# A minibinder against a PilZ domain-containing protein

The target is a PilZ domain-containing protein from Oceanospirillales.

Target sequence: MIDRDYSEKRGYMRMNMDAPATLKLADGTQKHCTCKDLSAIGMLLETDTAIPLDDTLEVHVPAFSNQFSPLDAEVRVTRVDEPEPGLYHLGVEILQMK

Starting binder: QAAEAAKAAAEKKRKRKIIRRIFRRLFRPFLTRVKRIIKPFGGGGPPPPPPPPPTPDEIIDRLSPEGQKVFFDLFLDMLRAAFREARRILKRQ

Computed backbone of the complex, before any changes:
Amino acid sequence: MIDRDYSEKRGYMRMNMDAPATLKLADGTQKHCTCKDLSAIGMLLETDTAIPLDDTLEVHVPAFSNQFSPLDAEVRVTRVDEPEPGLYHLGVEILQMK
Amino acid sequence: QAAEAAKAAAEKKRKRKIIRRIFRRLFRPFLTRVKRIIKPFGGGGPPPPPPPPPTPDEIIDRLSPEGQKVFFDLFLDMLRAAFREARRILKRQ
């Protein structure tokens, strides 16, 4: 019964919290990044690596406790911003979880 | 070619709707689990549950750093469950 909640709709599916993450690029390169925002459909990632729009990559988000499994997802880049020189914010959509 | 792109976009939109629907169904039980588990870590306890339920950010804002980490792990767990269920539904077509 969540229909009444659409007036606050964006906040329920999304969590804003910085967490460490790892990108695995198509060529096998791995880069550290920060997950700034996580939701049921996507993520906001902060990285020093420019990744083209529409590229597909893997994101690994470790759990803080070893009692929980990490999140491993295949994602596609849907938005690229450069808020500061050499710092990129990637909006990604989650294609599937492993 | 334009027709194929539109078809792919429509299928993606359909998949997202399914995931959103599953997430909404899982969110209330997730909140129940959060309240049960995080009580021992002592982040400020919420008042009696308001209607509507609090958002993740509202909960995180009231938690200790230790509680925030547990909340994060529980949220990851819920997301994984939502995608697993979505995959199951899509296979049944």

All structures and binding effects here are computed, not measured, and may be mistaken.

## The binder's third helix

The first mutant, with I60Y, R80K and F83R, is predicted to bind about as tightly as the starting design. Binder Tyr60 keeps isoleucine's contacts with target Met15 and Met17, and Lys80, like arginine, hydrogen-bonds to the backbone of target Ser69 and Pro70. Binder Arg83 still lies against target Ile94 and Met97 but adds what phenylalanine cannot: hydrogen bonds to the backbone of Ala40, Ile94 and Leu95. Small packing losses elsewhere may offset these. The starting design remains the current lead.

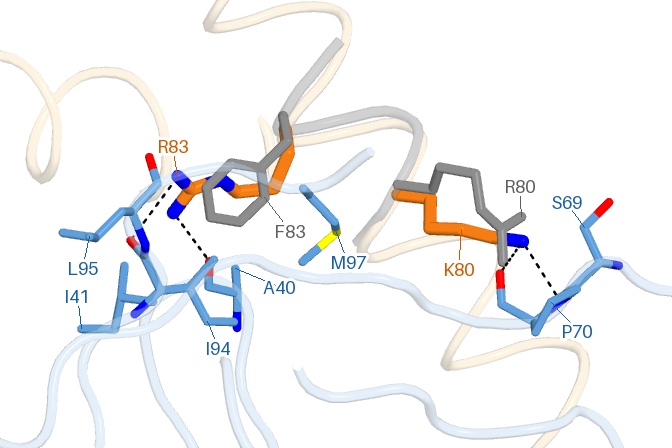
F83R and R80K near target Ala40, Ser69, Pro70, Ile94 and Met97, with old side chains gray, new ones orange and target residues blue. Throughout, dashed lines are the polar contacts of just the one model drawn; a bond that most other predictions lack is treated as absent in the text.

Once K69M, D73L and R80W are made, the binder is expected to grip far more loosely than the current lead, and no reliable pose emerges. In the lead, binder Lys69 rests against target Phe64, while Asp73 and Arg80 hydrogen-bond to the target backbone at Phe64, Ser65, Ser69 and Pro70. Greasier side chains may leave this loop's polar groups without partners. The mutations are dropped.

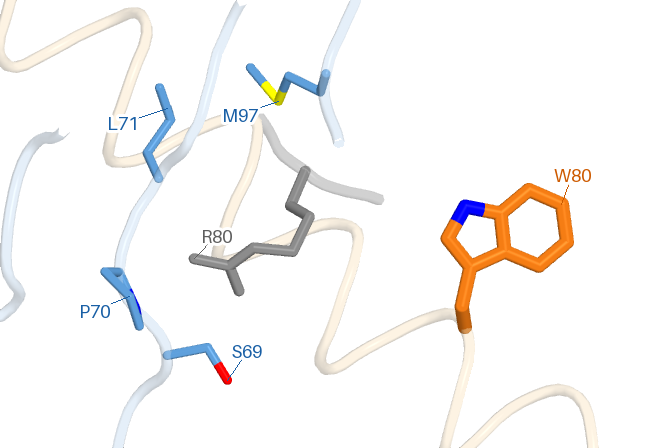
R80W, laid onto the lead's pose, beside target Ser69, Pro70, Leu71 and Met97.

The predicted effect of R24V, P54M and L76F is a large reduction in binding, so the lead stays. Binder Leu76 touches target Ala63 and Leu71, whereas Phe76 reaches Met17, Leu38, Val61 and Leu71. However, the pose shifts, and binder Pro53 loses its hydrogen bond to target Tyr12. Binder positions 24 and 54 make little contact before or after. The ring may gain its neighbors by displacing the binder, so more contacts need not mean a better fit.

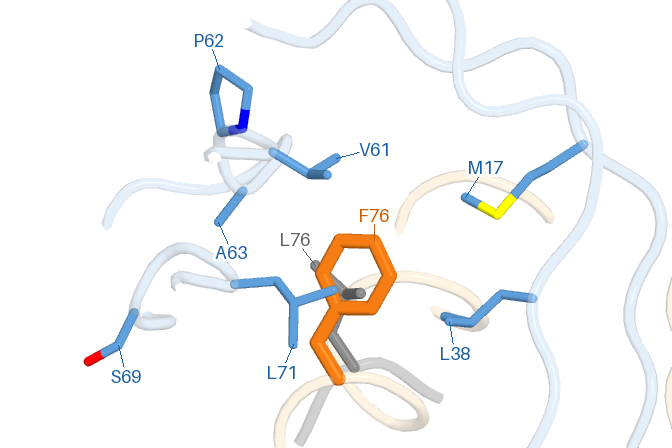
L76F among target Met17, Leu38, Val61, Ala63 and Leu71.

## Around the target's Met15, Asn16 and Met17

With D57N, F72I and F83R, predicted affinity holds steady, and the lead is unchanged. Binder Asn57 keeps aspartate's hydrogen bond to the backbone of target Asn16 but loses the one to its side chain. Binder Phe72 spans target Met15, Met17, Ala19, Val61 and Phe64, of which the smaller Ile72 reaches only Met17 and Phe64. Bonds from binder Arg83 to the backbone of target Ala40 and Ile94 may compensate.

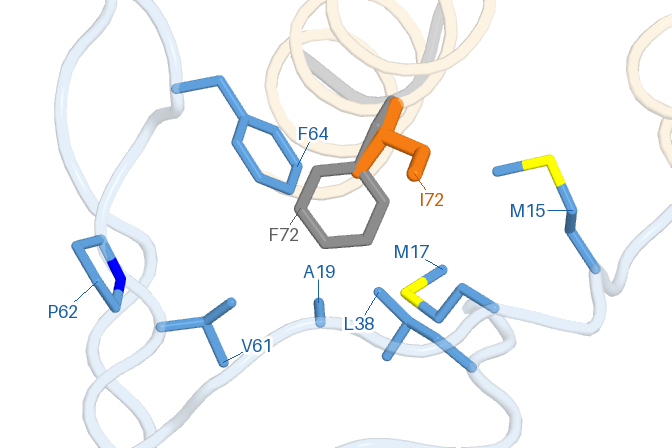
F72I beside target Met15, Met17, Ala19, Val61 and Phe64.

Following P56E, F72T and F75L, modelled binding is far weaker, with no dependable pose, and the mutant is set aside. In the lead, binder Pro56 lies against target Tyr12, Arg14 and Met15, Phe75 meets Met15 and Leu38, and Phe72 covers the adjoining hydrophobic patch. Shrinking both rings while adding a charge nearby probably removes too much nonpolar contact around target Met15.

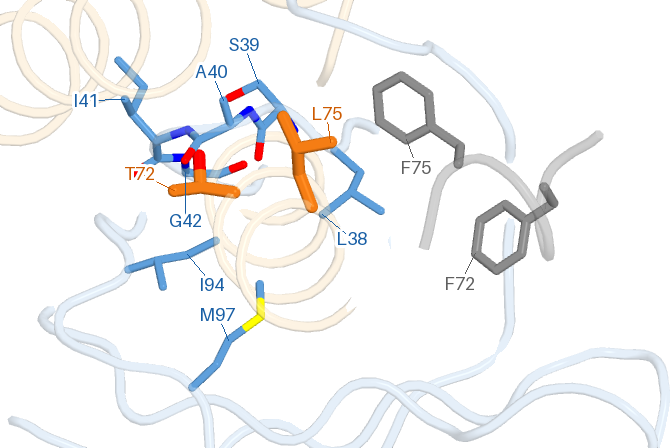
F72T and F75L, laid onto the lead's pose, with target Leu38, Ser39, Ala40 and Ile94.

The D57H, R80S and R87D mutant is predicted to bind less tightly than the current lead and is not kept. Binder His57 still hydrogen-bonds to target Asn16, but no longer to its backbone. Binder Ser80 makes no lasting contact, apparently too short to reach target Ser69 and Pro70. Binder Asp87 only grazes target Gln96 and lacks arginine's bond to the Met97 backbone. Each mutation thus gives up a link to the target's main chain.

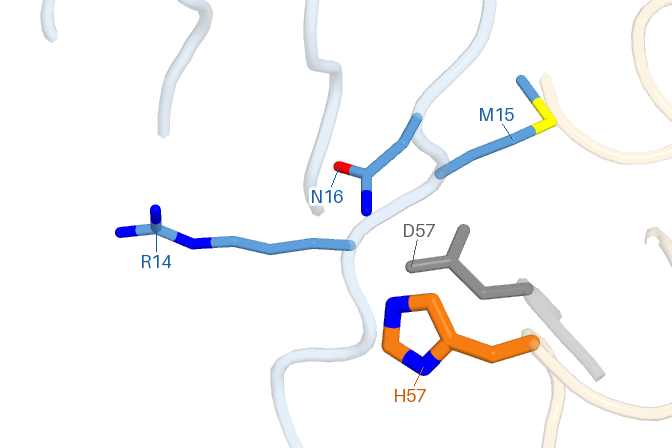
D57H next to target Arg14, Met15 and Asn16.

## Contacts from helices 1 and 3

Once I19V, P54R and R80Y are in place, the computed grip is far looser and the pose uncertain, so the lead stands. In the lead, binder Ile19 touches target Ala40, and Pro54 only brushes Tyr12. Tyrosine at binder position 80, like tryptophan earlier, may be a poor substitute for a flexible, charged chain reaching the backbone of target Ser69 and Pro70, though neither is tested alone.

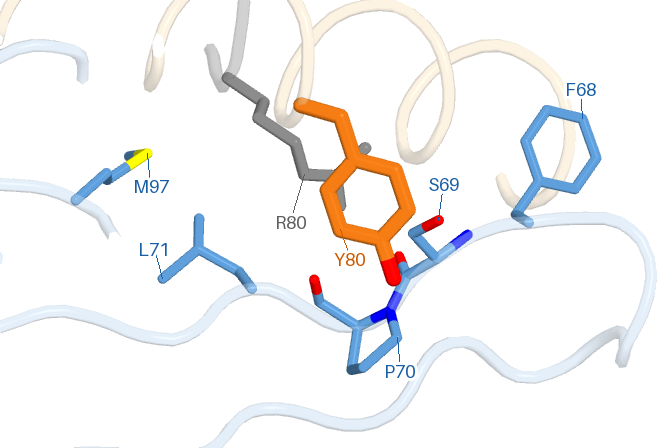
R80Y, laid onto the lead's pose, near target Phe68, Ser69, Pro70 and Met97.

The effect of F27W, F72T and F83R is a predicted reduction in binding, and they are not adopted. Binder Trp27 meets target Tyr12 as phenylalanine does, and Arg83 forms its backbone bonds again. Binder Thr72 retains only target Met15 and Phe64, while Phe75 loses target Leu38. A small polar residue at 72 plausibly covers this patch poorly. Still, a pose survives, so F72T alone is unlikely to explain its earlier loss.

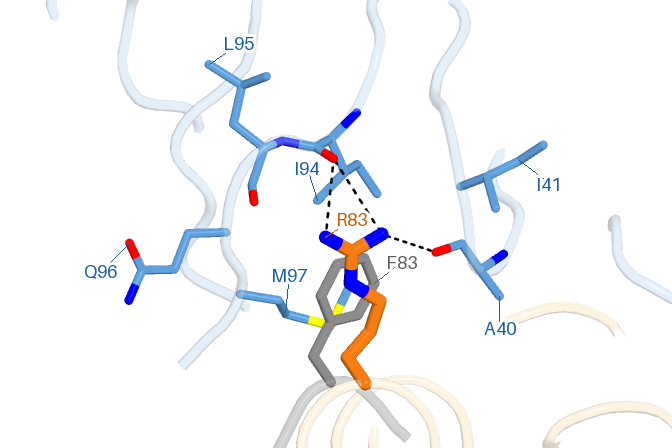
F83R beside target Ala40, Ile94, Leu95 and Met97.

When the binder takes R24F, D73S and L76W, its predicted affinity falls steeply and it has no trustworthy placement. The lead is retained. Binder Arg24 is peripheral, but serine may be too short to reproduce Asp73's bonds to the backbone of target Phe64 and Ser65. Tryptophan may also crowd the space that binder Leu76 occupies by target Ala63 and Leu71.

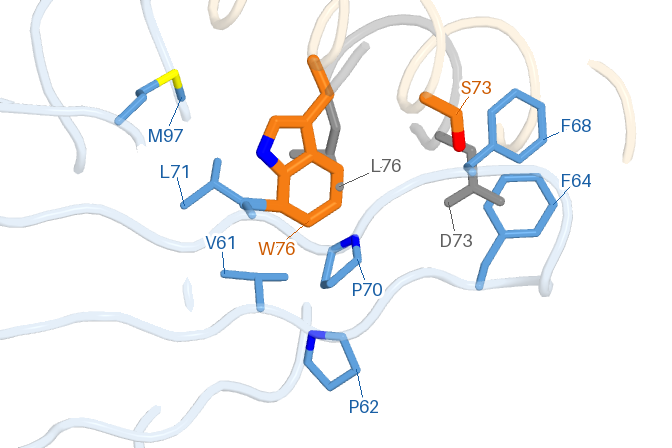
L76W and D73S, laid onto the lead's pose, near target Val61, Phe64, Phe68 and Leu71.

Following R16N, D77M and R87H, the binder is expected to bind more weakly, and the mutant is discarded. Binder Asn16 gains contact with target Ile41, and Met77 with Phe68, where the original residues make only glancing contacts. But binder His87 loses arginine's bond to the backbone of target Met97, and Lys12 no longer nestles against target Glu93. These losses may outweigh the added packing.

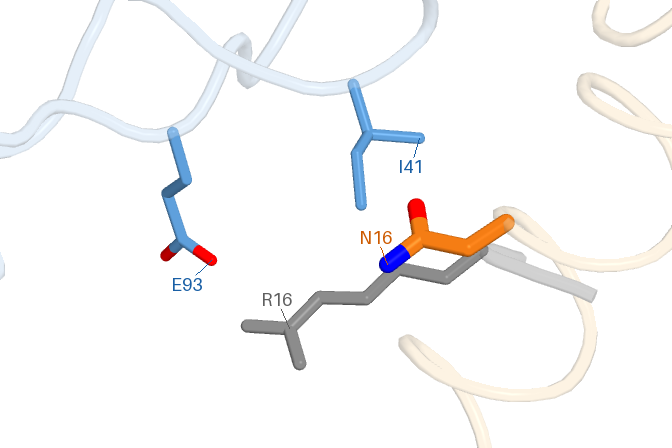
R16N beside target Ile41 and Glu93.

The mutant carrying F23L, I60Y and F83R is predicted to bind more tightly and becomes the current lead. Binder Leu23 keeps target Tyr12 and Met13 but gives up Ala40, while binder Phe27 gains Met13. Binder Tyr60 stays against target Met15 and Met17, and Arg83 bonds to the backbone of Ala40 and Leu95. The first mutant shares I60Y and F83R, so the smaller residue at 23 may help helix 1 settle. That mutant also has R80K, however, so F23L is not isolated.

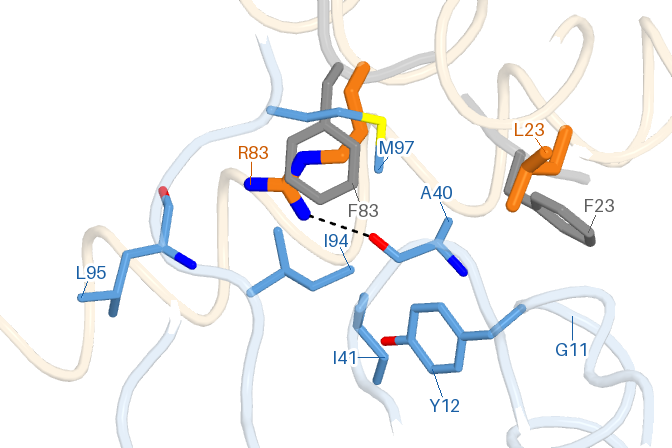
F83R and F23L with target Tyr12, Ala40, Ile94, Leu95 and Met97.

Once L23I, R24K and F27P are added, the modelled grip is far looser than the new lead's, with no credible pose, and none is kept. In the lead, binder Leu23 and Phe27 both press against target Met13, which Arg24 merely skims. Proline removes an aromatic ring and a backbone hydrogen-bond donor, so it may distort helix 1 as well as its contact surface.

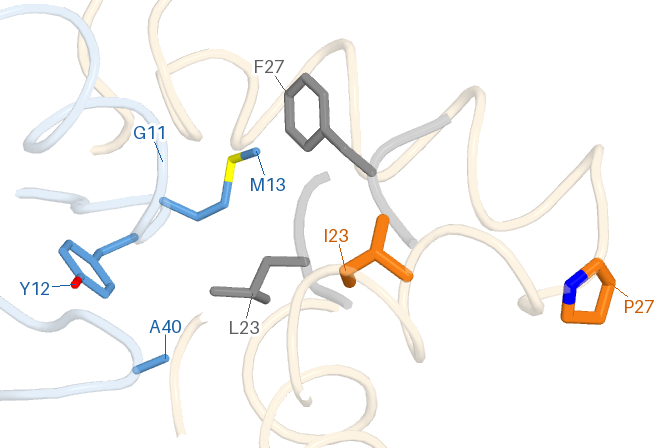
L23I and F27P, laid onto the lead's pose, near target Gly11, Tyr12, Met13 and Ala40.

## The hydrophobic face of helix 3 and its margins

The computed effect of K69I, F71V and L79I is a large loss of binding, again without a convincing pose, so the lead holds. In the lead, binder Lys69 meets target Phe64, Phe71 meets Met15, and Leu79 sits against Leu38, Ser39 and Ala40. All the replacements are hydrophobic but branch at the beta carbon, which suits a helix less well and may keep them from reaching the same partners.

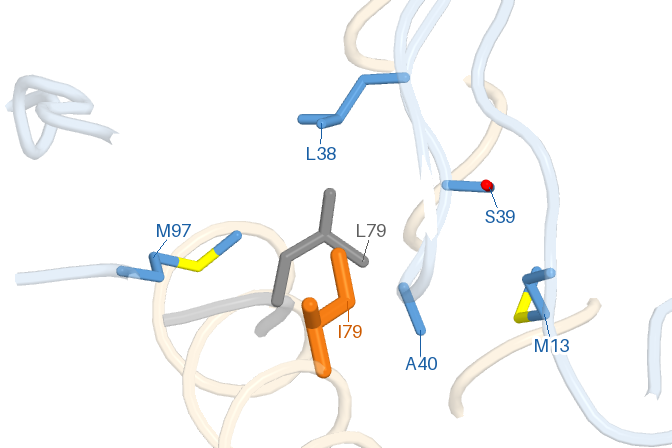
L79I with target Met13, Leu38, Ser39, Ala40 and Met97.

With F41L, M78F and R80K, predicted affinity rises, and this mutant becomes the current lead. Binder Phe78 takes over methionine's contact with target Met13, perhaps offering it a broader, firmer surface. Binder Lys80 preserves the bonds to the backbone of target Ser69 and Pro70 and now lies along Leu71 and Met97. Binder position 41, in a loop, has no steady target contact with either residue. The contacts change too little to show which mutation matters.

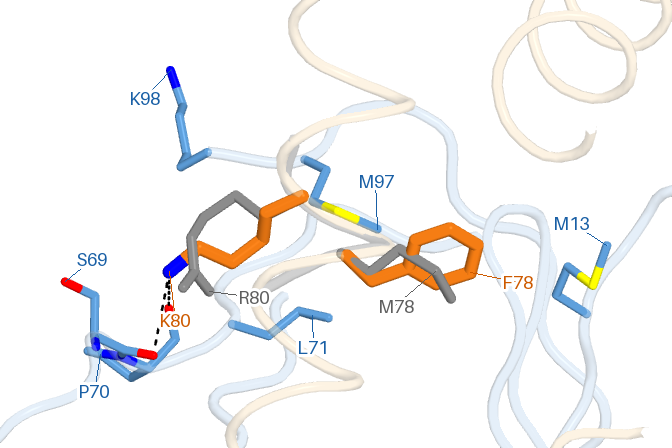
R80K and M78F near target Met13, Ser69, Pro70, Leu71 and Met97.

Following P40R, D57T and D77A, modelled binding is weaker, and the lead is unchanged. Binder position 40 remains without steady contact. Binder Thr57 keeps the bond to the backbone of target Asn16 but loses Met15, and Ala77 only brushes target Phe68, which aspartate lies against. Binder Pro56 and Phe75 also lose target Met13. A new salt bridge from binder Arg24 to target Asp5 apparently cannot make up for the thinner packing.

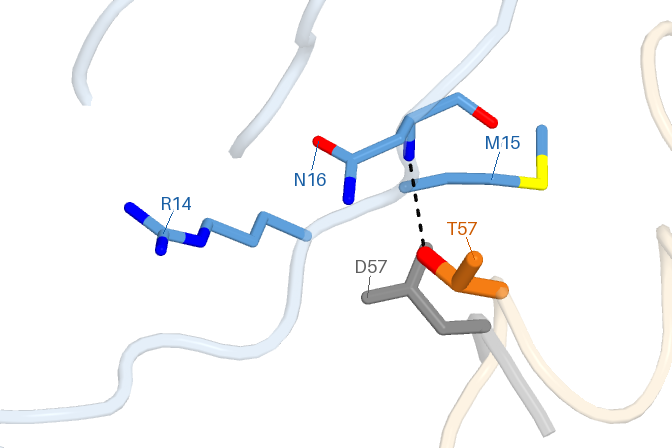
D57T beside target Arg14, Met15 and Asn16.

The K15Y, L76F and L79D mutant is predicted to bind far less tightly than the current lead, has no settled pose and is dropped. In the lead, binder Lys15 bonds to the backbone of target Leu95, Leu76 fits against Val61, Ala63 and Leu71, and Leu79 against Leu38, Ser39 and Ala40. Aspartate at 79 would probably bury a charge on a largely nonpolar surface, while the ring at 76 may again be too bulky.

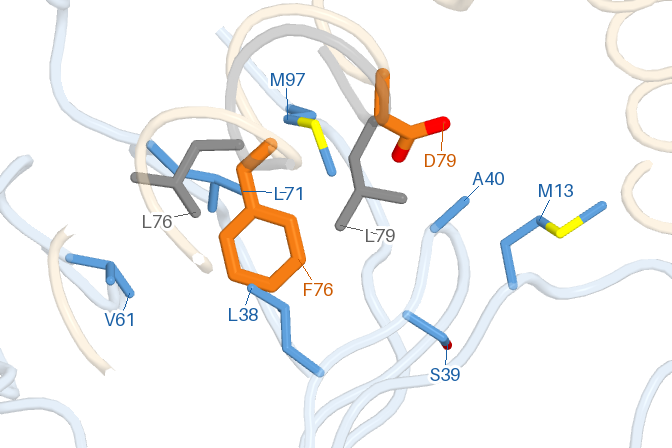
L76F and L79D, laid onto the lead's pose, among target Leu38, Ala40, Val61 and Leu71.

## The interface as a whole

The best design carries F23L, F41L, I60Y, M78F, R80K and F83R. It is predicted to bind far better than the starting design, with a confidently modelled interface.

Final binder: QAAEAAKAAAEKKRKRKIIRRILRRLFRPFLTRVKRIIKPLGGGGPPPPPPPPPTPDEIYDRLSPEGQKVFFDLFLDFLKAARREARRILKRQ

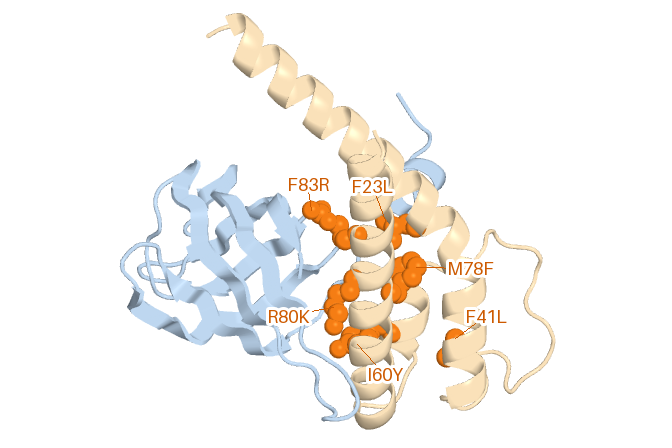
The final complex, with the target pale blue, the binder pale orange and side chains that differ from the start as orange spheres.

Because mutations always come in groups, preferences at single positions are inferences. The predictions favor a hydrophobic face on the binder's helix 3, with phenylalanines at 71, 72, 75 and 78 covering target Met13, Met15, Met17, Leu38 and Phe64, and leucines at 76 and 79 against target Val61, Leu71 and Ala40. Isoleucine at 72 is tolerated in one combination. Binder Leu23, Phe27, Pro56 and Tyr60 extend the cover over the target's methionines.

Around this face, the predictions favor polar side chains that reach the target's backbone: binder Asp57 or Asn57 for target Asn16, Asp73 for Phe64 and Ser65, Lys80 or Arg80 for Ser69 and Pro70, Arg83 for Ala40 and Leu95, and Arg87 for Met97. Binder Lys12 and Arg16 add salt bridges to target Glu93. The predictions argue against aromatic rings at binder positions 76 and 80, threonine at 72, charge or beta branching at 79, proline at 27, and replacements at 73, 80 or 87 that give up the backbone hydrogen bonds.